# Binder mutations at the surface of RsiV

The target is the anti-sigma-V factor RsiV from Bacillales.

Target sequence: MKKTERMIPIPFELPVQIVSHPIRMATPKIDLVYPQVTGLANPSAQTAINLEIVTEFALLVQQLGYGNQNLVEMTGYYEVKTNERGVLSLLLVVYSFTGGAHGLTLAKGLTFDVHTGRRYRLGDLFKPDSGYTEVLSGFIGEWIEQWEVPVLEPFESISPDQDFYLADHSLTVFFQLYELTPYVYGFPYFPIALKSLESIIADPSPAATLLPF

Starting minibinder: GLEEQIFNDLIRFMADQGDTDLGGDDLAKLRELARQLAKAFNEDDWDAIFYISLDFFNFLQERKEAKAQ

The predicted pose of the binder on its target:
């Protein structure tokens, strides 16, 4: 009887609602889509999240030459990497082409606590004085060596604000085109299991929320 | 309210980018951008929100150019 006397409640929270907003132009050809979070119980959190999303997306768009005379085309989109248990992690992607051999793509990861509207930077996921850059660099360095990743320069360390997103119970650290590897390699990404980081993860944090049971 | 929240968020974004040396004219510009964004949010005008955000980055670019001189 005791093992079936009652179920332990499992925390559950519905995914937040996301609406796509297009920006389109025929000349130059522009086809951009960015997300809006809607329906949050905390209006201040919703505004904070949406302001972060639109400003980071606008920054990528500007960095890739929006309004420049040589712009031939620009496309932009987003991917939802996590939308569960009050954690939202997004990837924003913008591509532009100016008539050379190939275009350029930039990407940006954004991670939020939807209840507070707080954006979490990479270091915010970890305890104070955790040494997280050294820990993550260790995992990435082992991956580079084991899989013979073709790095442009010998890899020593990530930036303290290295690009990332949260997905599939992992912290995925990634690098921009040309940052770590040659252009033809694409975006190098390194999924690191959150369970492997458990001892240095800040609690509370989105990373702590997403730890496997 | 909303305008003050946005103003503070813009300042925080600039600080995260290492840009913290703000004079009176700079603060007045940020308050105008915040006012415009608040109006656009209240009107659910997502095109305006996007283009005002580009104006904010034009302002940041102008600051970088001024500092380089």
């Amino acid at each position: 009887m005791k093992k079936t006397e009652r179920m332990i409640p499992i925390p559950f929270e519905l995914p937040v609602q996301i609406v796509s907003h297009p920006i389109r132009m025929a000349t130059p050809k522009i086809d951009l889509v960015y997300p809006q979070v809607t329906g949050l119980a905390n209006p201040s959190a919703q505004t904070a999240i949406n302001l972060e999303i639109v400003t980071e997306f606008a920054l990528l768009v500007q960095q890739l030459g929006y309004g420049n005379q040589n712009l031939v085309e620009m496309t932009g989109y987003y991917e939802v990497k996590t939308n569960e248990r009050g954690v939202l992690s997004l990837l924003l992607v913008v591509y532009s082409f100016t008539g050379g051999a190939h275009g350029l793509t930039l990407a940006k990861g954004l991670t939020f606590d939807v209840h507070t509207g707080r954006r979490y930077r990479l270091g915010d996921l970890f305890k104070p004085d955790s040494g997280y850059t050294e820990v993550l660099s260790g995992f990435i360095g082992e991956w580079i060596e084991q899989w013979e990743v073709p790095v442009l320069e010998p890899f020593e360390s990530i930036s303290p604000d290295q690009d990332f997103y949260l997905a599939d119970h992992s912290l995925t650290v990634f690098f921009q085109l040309y940052e770590l590897t040659p252009y033809v390699y694409g975006f190098p990404y390194f999924p690191i299991a959150l369970k492997s980081l458990e001892s240095i993860i800040a609690d509370p944090s989105p990373a702590a929320t997403l730890l496997p049971f | 309210g909303l305008e003050e929240q946005i103003f503070n968020d813009l300042i925080r974004f600039m600080a995260d980018q290492g840009d913290t040396d703000l004079g009176g004219d700079d603060l007045a510009k940020l308050r105008e951008l915040a006012r415009q964004l608040a109006k656009a949010f209240n009107e659910d005008d997502w095109d305006a929100i996007f283009y005002i955000s580009l104006d904010f980055f034009n302002f940041l670019q102008e600051r970088k150019e001024a500092k380089a001189q």

All structures here, and all gains, losses and ties in binding, are computed rather than measured.

## Helix 3 and its neighbors

Problem: Binder D47, in helix 3, only grazes target P22 and I23. Is the D47E mutant predicted to be the better binder?

Solution: Yes, predicted better, and it becomes the parent sequence. Binder E47 and Y51 now rest against target I23, while binder F50 trades target V54 for L32. The longer side chain probably supplies the reach to I23.

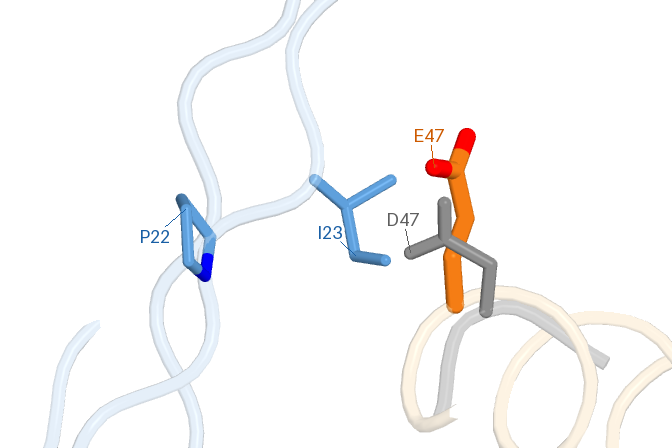
D47E beside target P22 and I23, with the old side chain gray, the new one orange and target residues blue. Each close-up shows one of several predicted models, with close polar atoms joined by dashes; a bond that most other predictions lack is treated as absent in the text.

Problem: Binder F50 nestles among target I23, L32, Y34, F57, A58 and V61, while binder S53 skims target V54, T55 and A58. What happens to binding with F50I/S53E?

Solution: Binding probably deteriorates, so the parent sequence stays. Binder I50 gains target V54 but loses L32, F57 and V61, and binder E53 hydrogen-bonds to target T55. A less well filled pocket may contribute, though either mutation could be responsible.

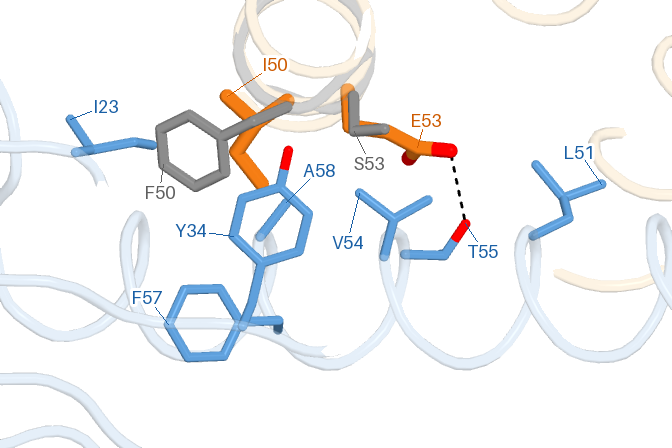
F50I/S53E with target I23, Y34, V54, T55, F57 and A58.

Problem: Binder F13, in helix 1, touches target E56, and binder L54 meets target A58, V61 and Y66. May I ask whether F13Y/L54F is bad news for binding?

Solution: Yes, it is predicted to be very bad news, and both mutations are dropped. Binder Y13 adds contacts, including a hydrogen bond to target E56, while binder F54 keeps the leucine's partners. The contacts do not explain so large a decline.

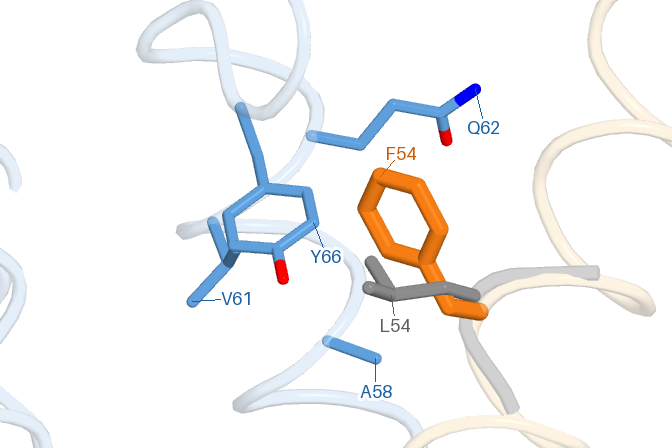
L54F with target A58, V61, Q62 and Y66.

Problem: Binder F50 spans a pocket between the target's strands and helix. In what direction, if any, would F50V move binding?

Solution: Sharply downward in the prediction, so phenylalanine stays. Binder V50 reaches only target I23 and Y34, and binder W46 loses its backbone hydrogen bond to target Y34. Valine is hydrophobic but apparently too short to reach across.

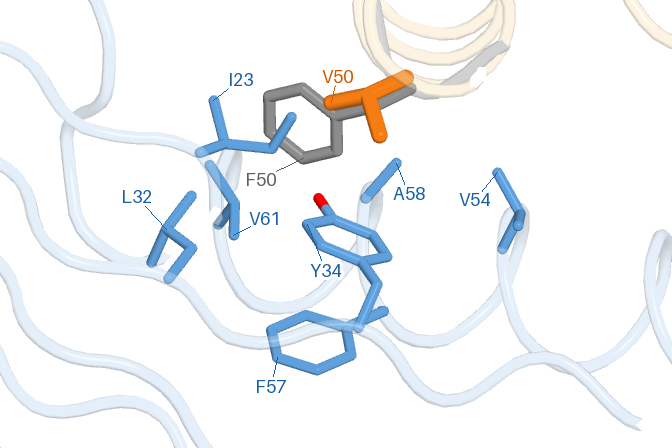
F50V with target I23, L32, Y34, F57, A58 and V61.

Problem: Binder Y51 lies against target I23 and Y66, hydrogen-bonding to the latter. True or false: relative to the parent sequence, Y51Q would favor binding.

Solution: False; it is expected to disfavor binding and is set aside. Binder Q51 finds no lasting partner, and binder E47 slips off target I23. Glutamine can form hydrogen bonds, but probably cannot replace the ring's broad packing surface.

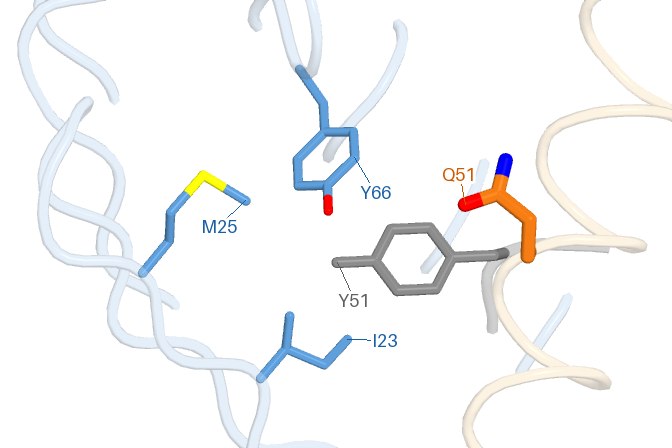
Y51Q with target I23, M25 and Y66.

## Along the target helix

Problem: Binder D9, in helix 1, touches target L51, and binder F41, in helix 2, touches target N50 and L51. Is D9F/F41L predicted to bind better?

Solution: Yes, predicted better, and both mutations join the parent sequence. Binder F9 covers target L51, E52 and T55, whereas binder L41 makes only glancing contact. Replacing a negative charge near target E52 with a nonpolar ring plausibly helps, but neither mutation is tested alone.

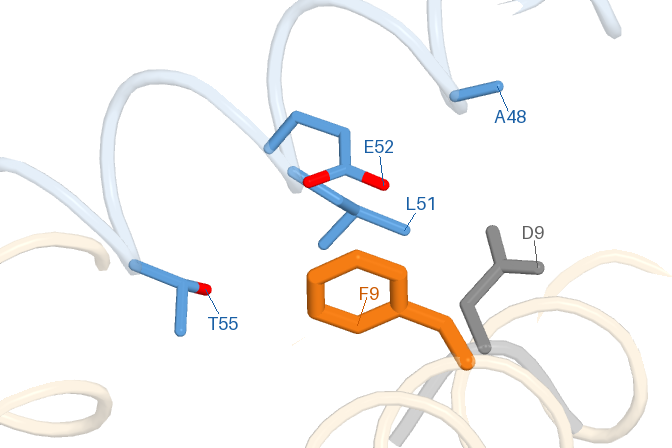
D9F with target A48, L51, E52 and T55.

Problem: Binder D16, in helix 1, forms a salt bridge with R121 in a target loop. What happens to binding when the binder carries D16S?

Solution: Binding probably stays level, and the parent sequence keeps D16. Serine loses the bridge and makes no stable contact. The charge pair seems to add little, perhaps because water competes for both partners.

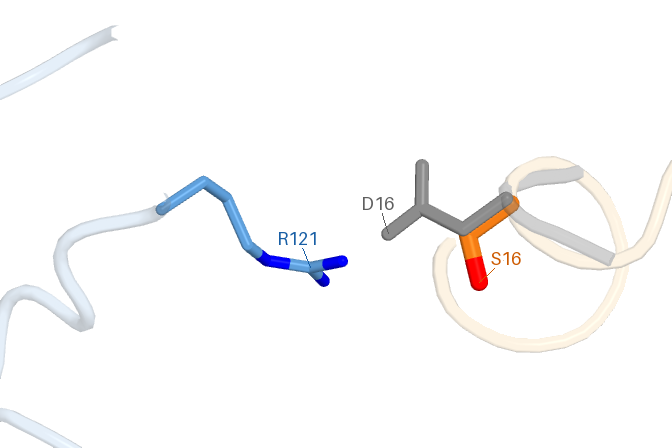
D16S with target R121.

Problem: Binder I6, in helix 1, leans on target L51, and binder S53 brushes target V54, T55 and A58. Would I6W/S53T be bad news for binding, if I may ask?

Solution: Yes, predicted binding is far worse, and neither is kept. Binder W6 still meets target L51 and binder T53 presses on target T55 and A58, but binder Q5 loses its hydrogen bonds to target S44. Added bulk at either site may shift how the helices sit.

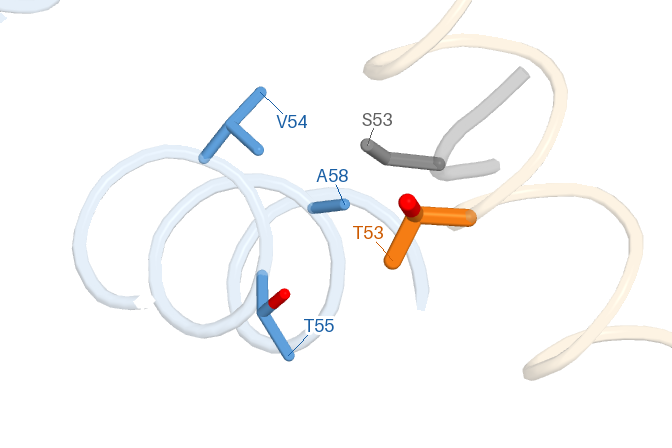
S53T with target V54, T55 and A58.

Problem: Binder F13 now rests on target T55 and E56. In what direction, if any, would F13I move binding?

Solution: No direction; predicted binding stays put, as does the parent sequence. Binder I13 has no persistent contact, while binder F50 gains target A58 and binder L54 gains target Q62. Either the ring contributes little or these gains offset its loss.

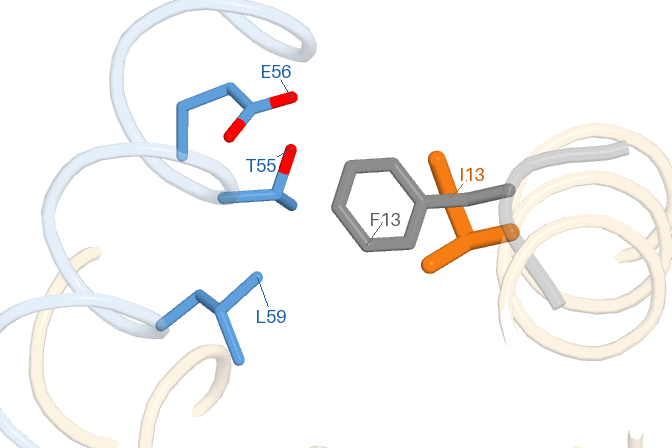
F13I with target T55, E56 and L59.

Problem: Binder D16 pairs with target R121, and binder I49, in helix 3, sits against target V54. True or false: D16E/I49E would favor binding over the parent sequence.

Solution: False; it is predicted to disfavor binding and is dropped. Binder E16 preserves the salt bridge, but binder E49 hardly reaches the target, and binder Q5 lets go of target S44 and T47. A charge beside nonpolar target V54 is a plausible cost, though the pair cannot establish that.

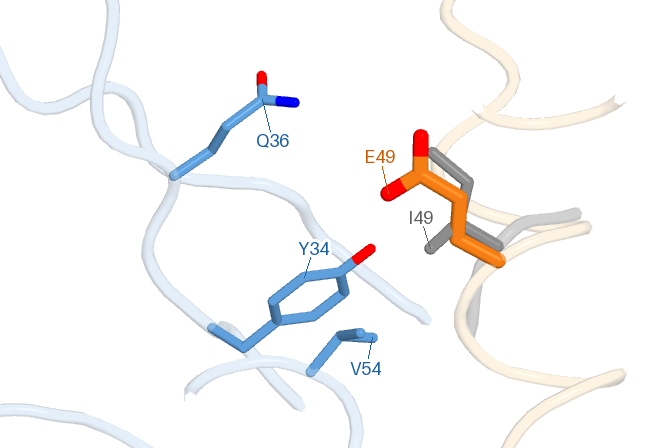
I49E with target Y34, Q36 and V54.

## The hydrophobic pocket and its surroundings

Problem: Binder F50 currently contacts target I23, L32, Y34, F57 and V61. Is F50L predicted to be the better binder?

Solution: No, predicted comparable, and F50 remains. Binder L50 keeps target I23, Y34 and F57, exchanging L32 and V61 for V54 and A58. This suggests that a nonpolar side chain with enough reach can serve without being aromatic.

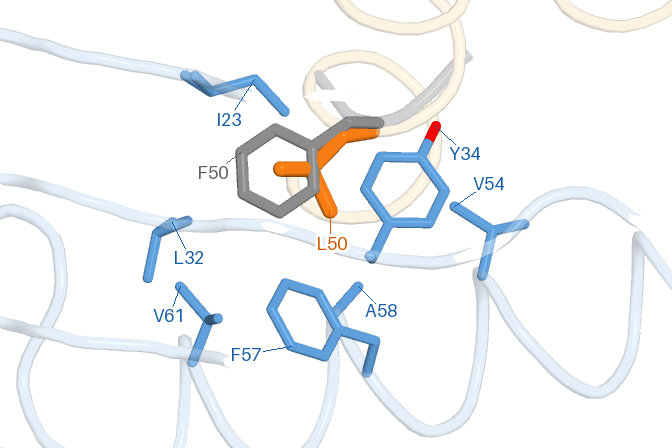
F50L with target I23, Y34, V54, F57 and A58.

Problem: Binder F9 lies across target L51, E52 and T55. What happens to binding with F9R?

Solution: Binding probably deteriorates, so F9 stays. Arginine keeps those neighbors, adding a salt bridge to target E52 and hydrogen bonds to target T55 and the L51 backbone. Binder Q5, however, loses target S44 and T47. The new polar bonds may not repay that loss and the cost of stripping water from a charge.

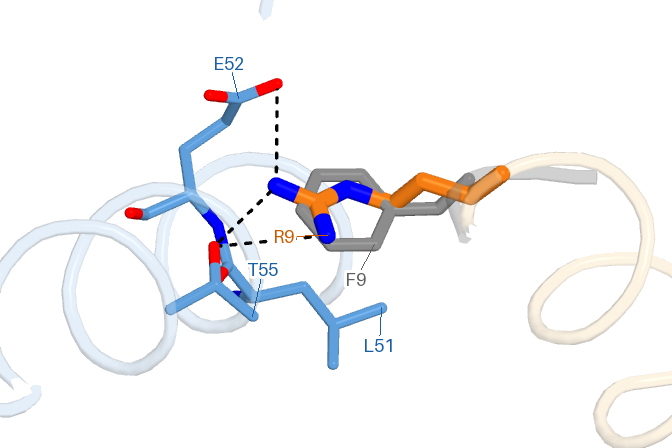
F9R with target L51, E52 and T55.

Problem: The binder's own F57, in helix 3, covers target T55, A58, L59 and Q62. May I ask whether F57T is bad news for binding?

Solution: No, the prediction is good news, and this mutant becomes the parent sequence. Binder T57 retains all those partners except target T55. Binder F50, S53 and L54 gain target A58, V54 and Q62, respectively, so a smaller side chain may let helix 3 settle closer.

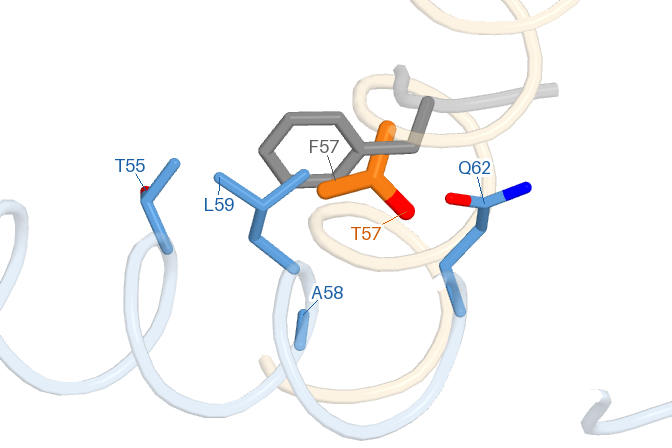
F57T with target T55, A58, L59 and Q62.

Problem: Binder W46, in helix 3, touches target H21, Y34, Q36 and N50, with a hydrogen bond to Q36 and a backbone one to Y34. Binder T57 meets target A58, L59 and Q62. Which way, if any, would W46S/T57V move binding?

Solution: Neither way in the prediction, so the parent sequence stands. Binder S46 keeps target H21 and the backbone bond, binder V57 keeps the threonine's partners, and binder Q61 gains target L59. The backbone bond may matter more than the large ring, unless valine masks a loss.

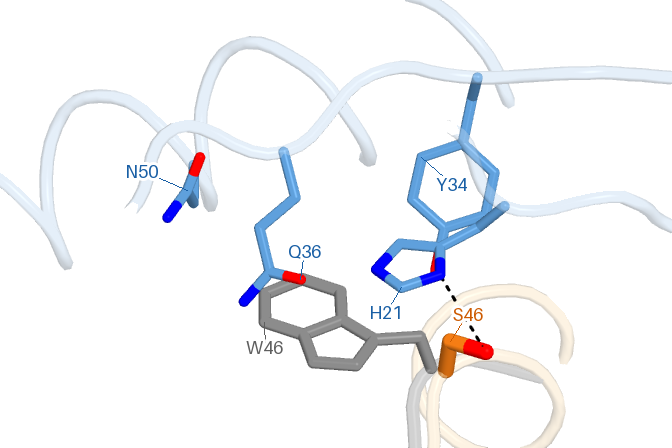
W46S with target H21, Y34, Q36 and N50.

Problem: Binder F50 is surrounded by target I23, L32, Y34, F57, A58 and V61. True or false: relative to the parent sequence, F50H would favor binding.

Solution: False; modelled binding weakens, and the mutation is dropped. Histidine hydrogen-bonds to target Y34 and Y66 but leaves L32, F57, A58 and V61, while binder W46 loses both hydrogen bonds. A polar ring appears to suit this greasy pocket poorly.

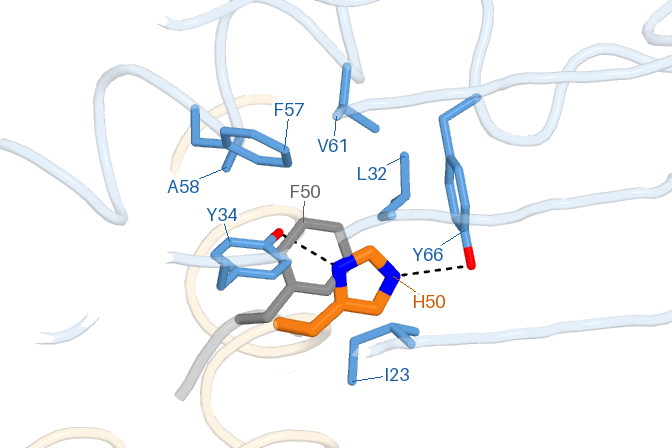
F50H with target I23, Y34, F57, V61 and Y66.

Problem: Binder L2, at the start of helix 1, only brushes target T47. Is L2A predicted to bind better?

Solution: No, predicted comparable, and L2 stays. Alanine makes no sustained contact, but there is probably little to lose at this edge.

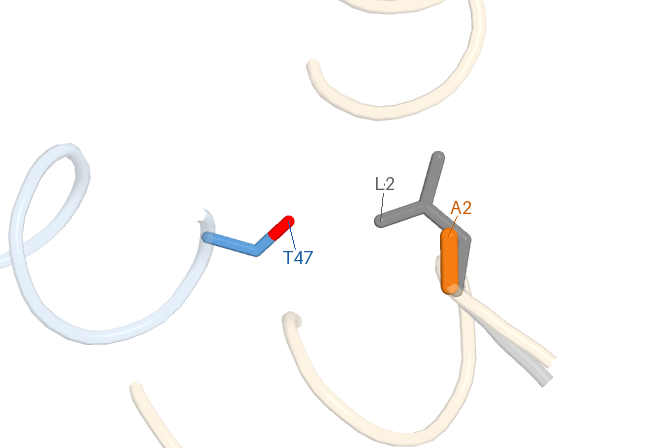
L2A with target T47.

Problem: Binder F50 links target strand residues I23, L32 and Y34 with target helix residues F57, A58 and V61. What happens to binding with F50Q?

Solution: Binding probably deteriorates greatly, so the parent sequence is unchanged. Binder Q50 touches only target Y66, binder W46 loses its hydrogen bonds, and binder E47 leaves target I23. The polar amide seems to avoid the pocket, unsettling its neighbors.

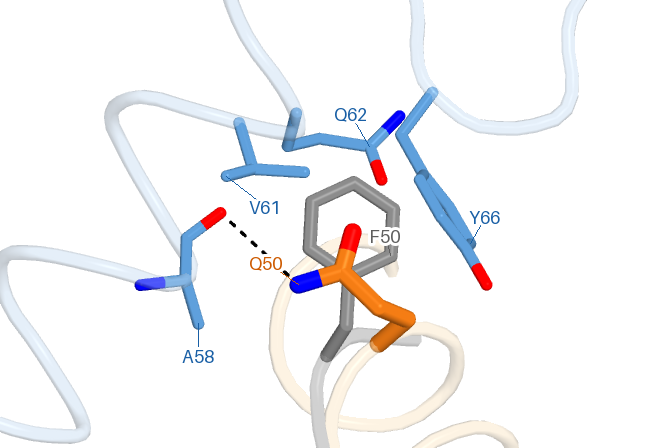
F50Q, with the old binder laid onto the new pose, near target A58, V61, Q62 and Y66.

Problem: Binder I49 rests on target V54. If you don't mind my asking, is I49F bad news for binding?

Solution: No, it is predicted to be neither good nor bad, and I49 is retained. Binder F49 adds target N50 and L51, while binder W46 loses its hydrogen bond to target Q36. The changes may cancel.

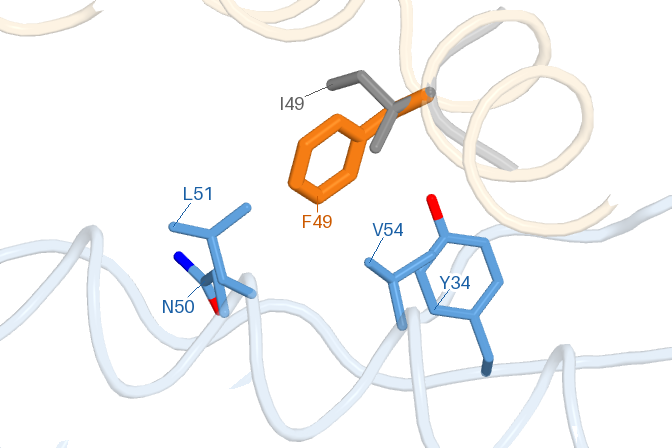
I49F with target Y34, N50, L51 and V54.

## The whole interface

The best design carries D9F/F41L/D47E/F57T. It is predicted to bind far better than the start, with a confidently modelled interface.

Final sequence: GLEEQIFNFLIRFMADQGDTDLGGDDLAKLRELARQLAKALNEDDWEAIFYISLDFTNFLQERKEAKAQ

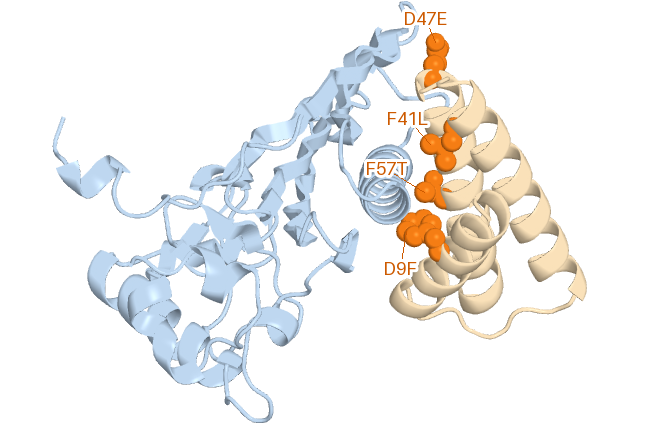
The final complex, with the target pale blue, the binder pale orange and side chains that differ from the start as orange spheres.

The predictions favor a binder whose helix 3 fills the pocket around target I23, Y34 and F57 with phenylalanine or leucine at position 50. Nearby, they prefer binder E47 reaching target I23, binder Y51 against target Y66, and threonine over phenylalanine at binder position 57. On helix 1, they favor F9, introduced together with L41, across target L51, E52 and T55. Binder position 49 accepts isoleucine or phenylalanine, and positions 2, 13 and 16 tolerate the smaller residues tried.

The predictions disfavor short or polar side chains at binder position 50, glutamine at 51 and arginine at 9. Paired mutations suggest, less firmly, avoiding a negative charge at 49 and extra bulk at 6, 53 or 54. Overall, they favor well-fitted nonpolar packing over added hydrogen bonds or salt bridges that displace it.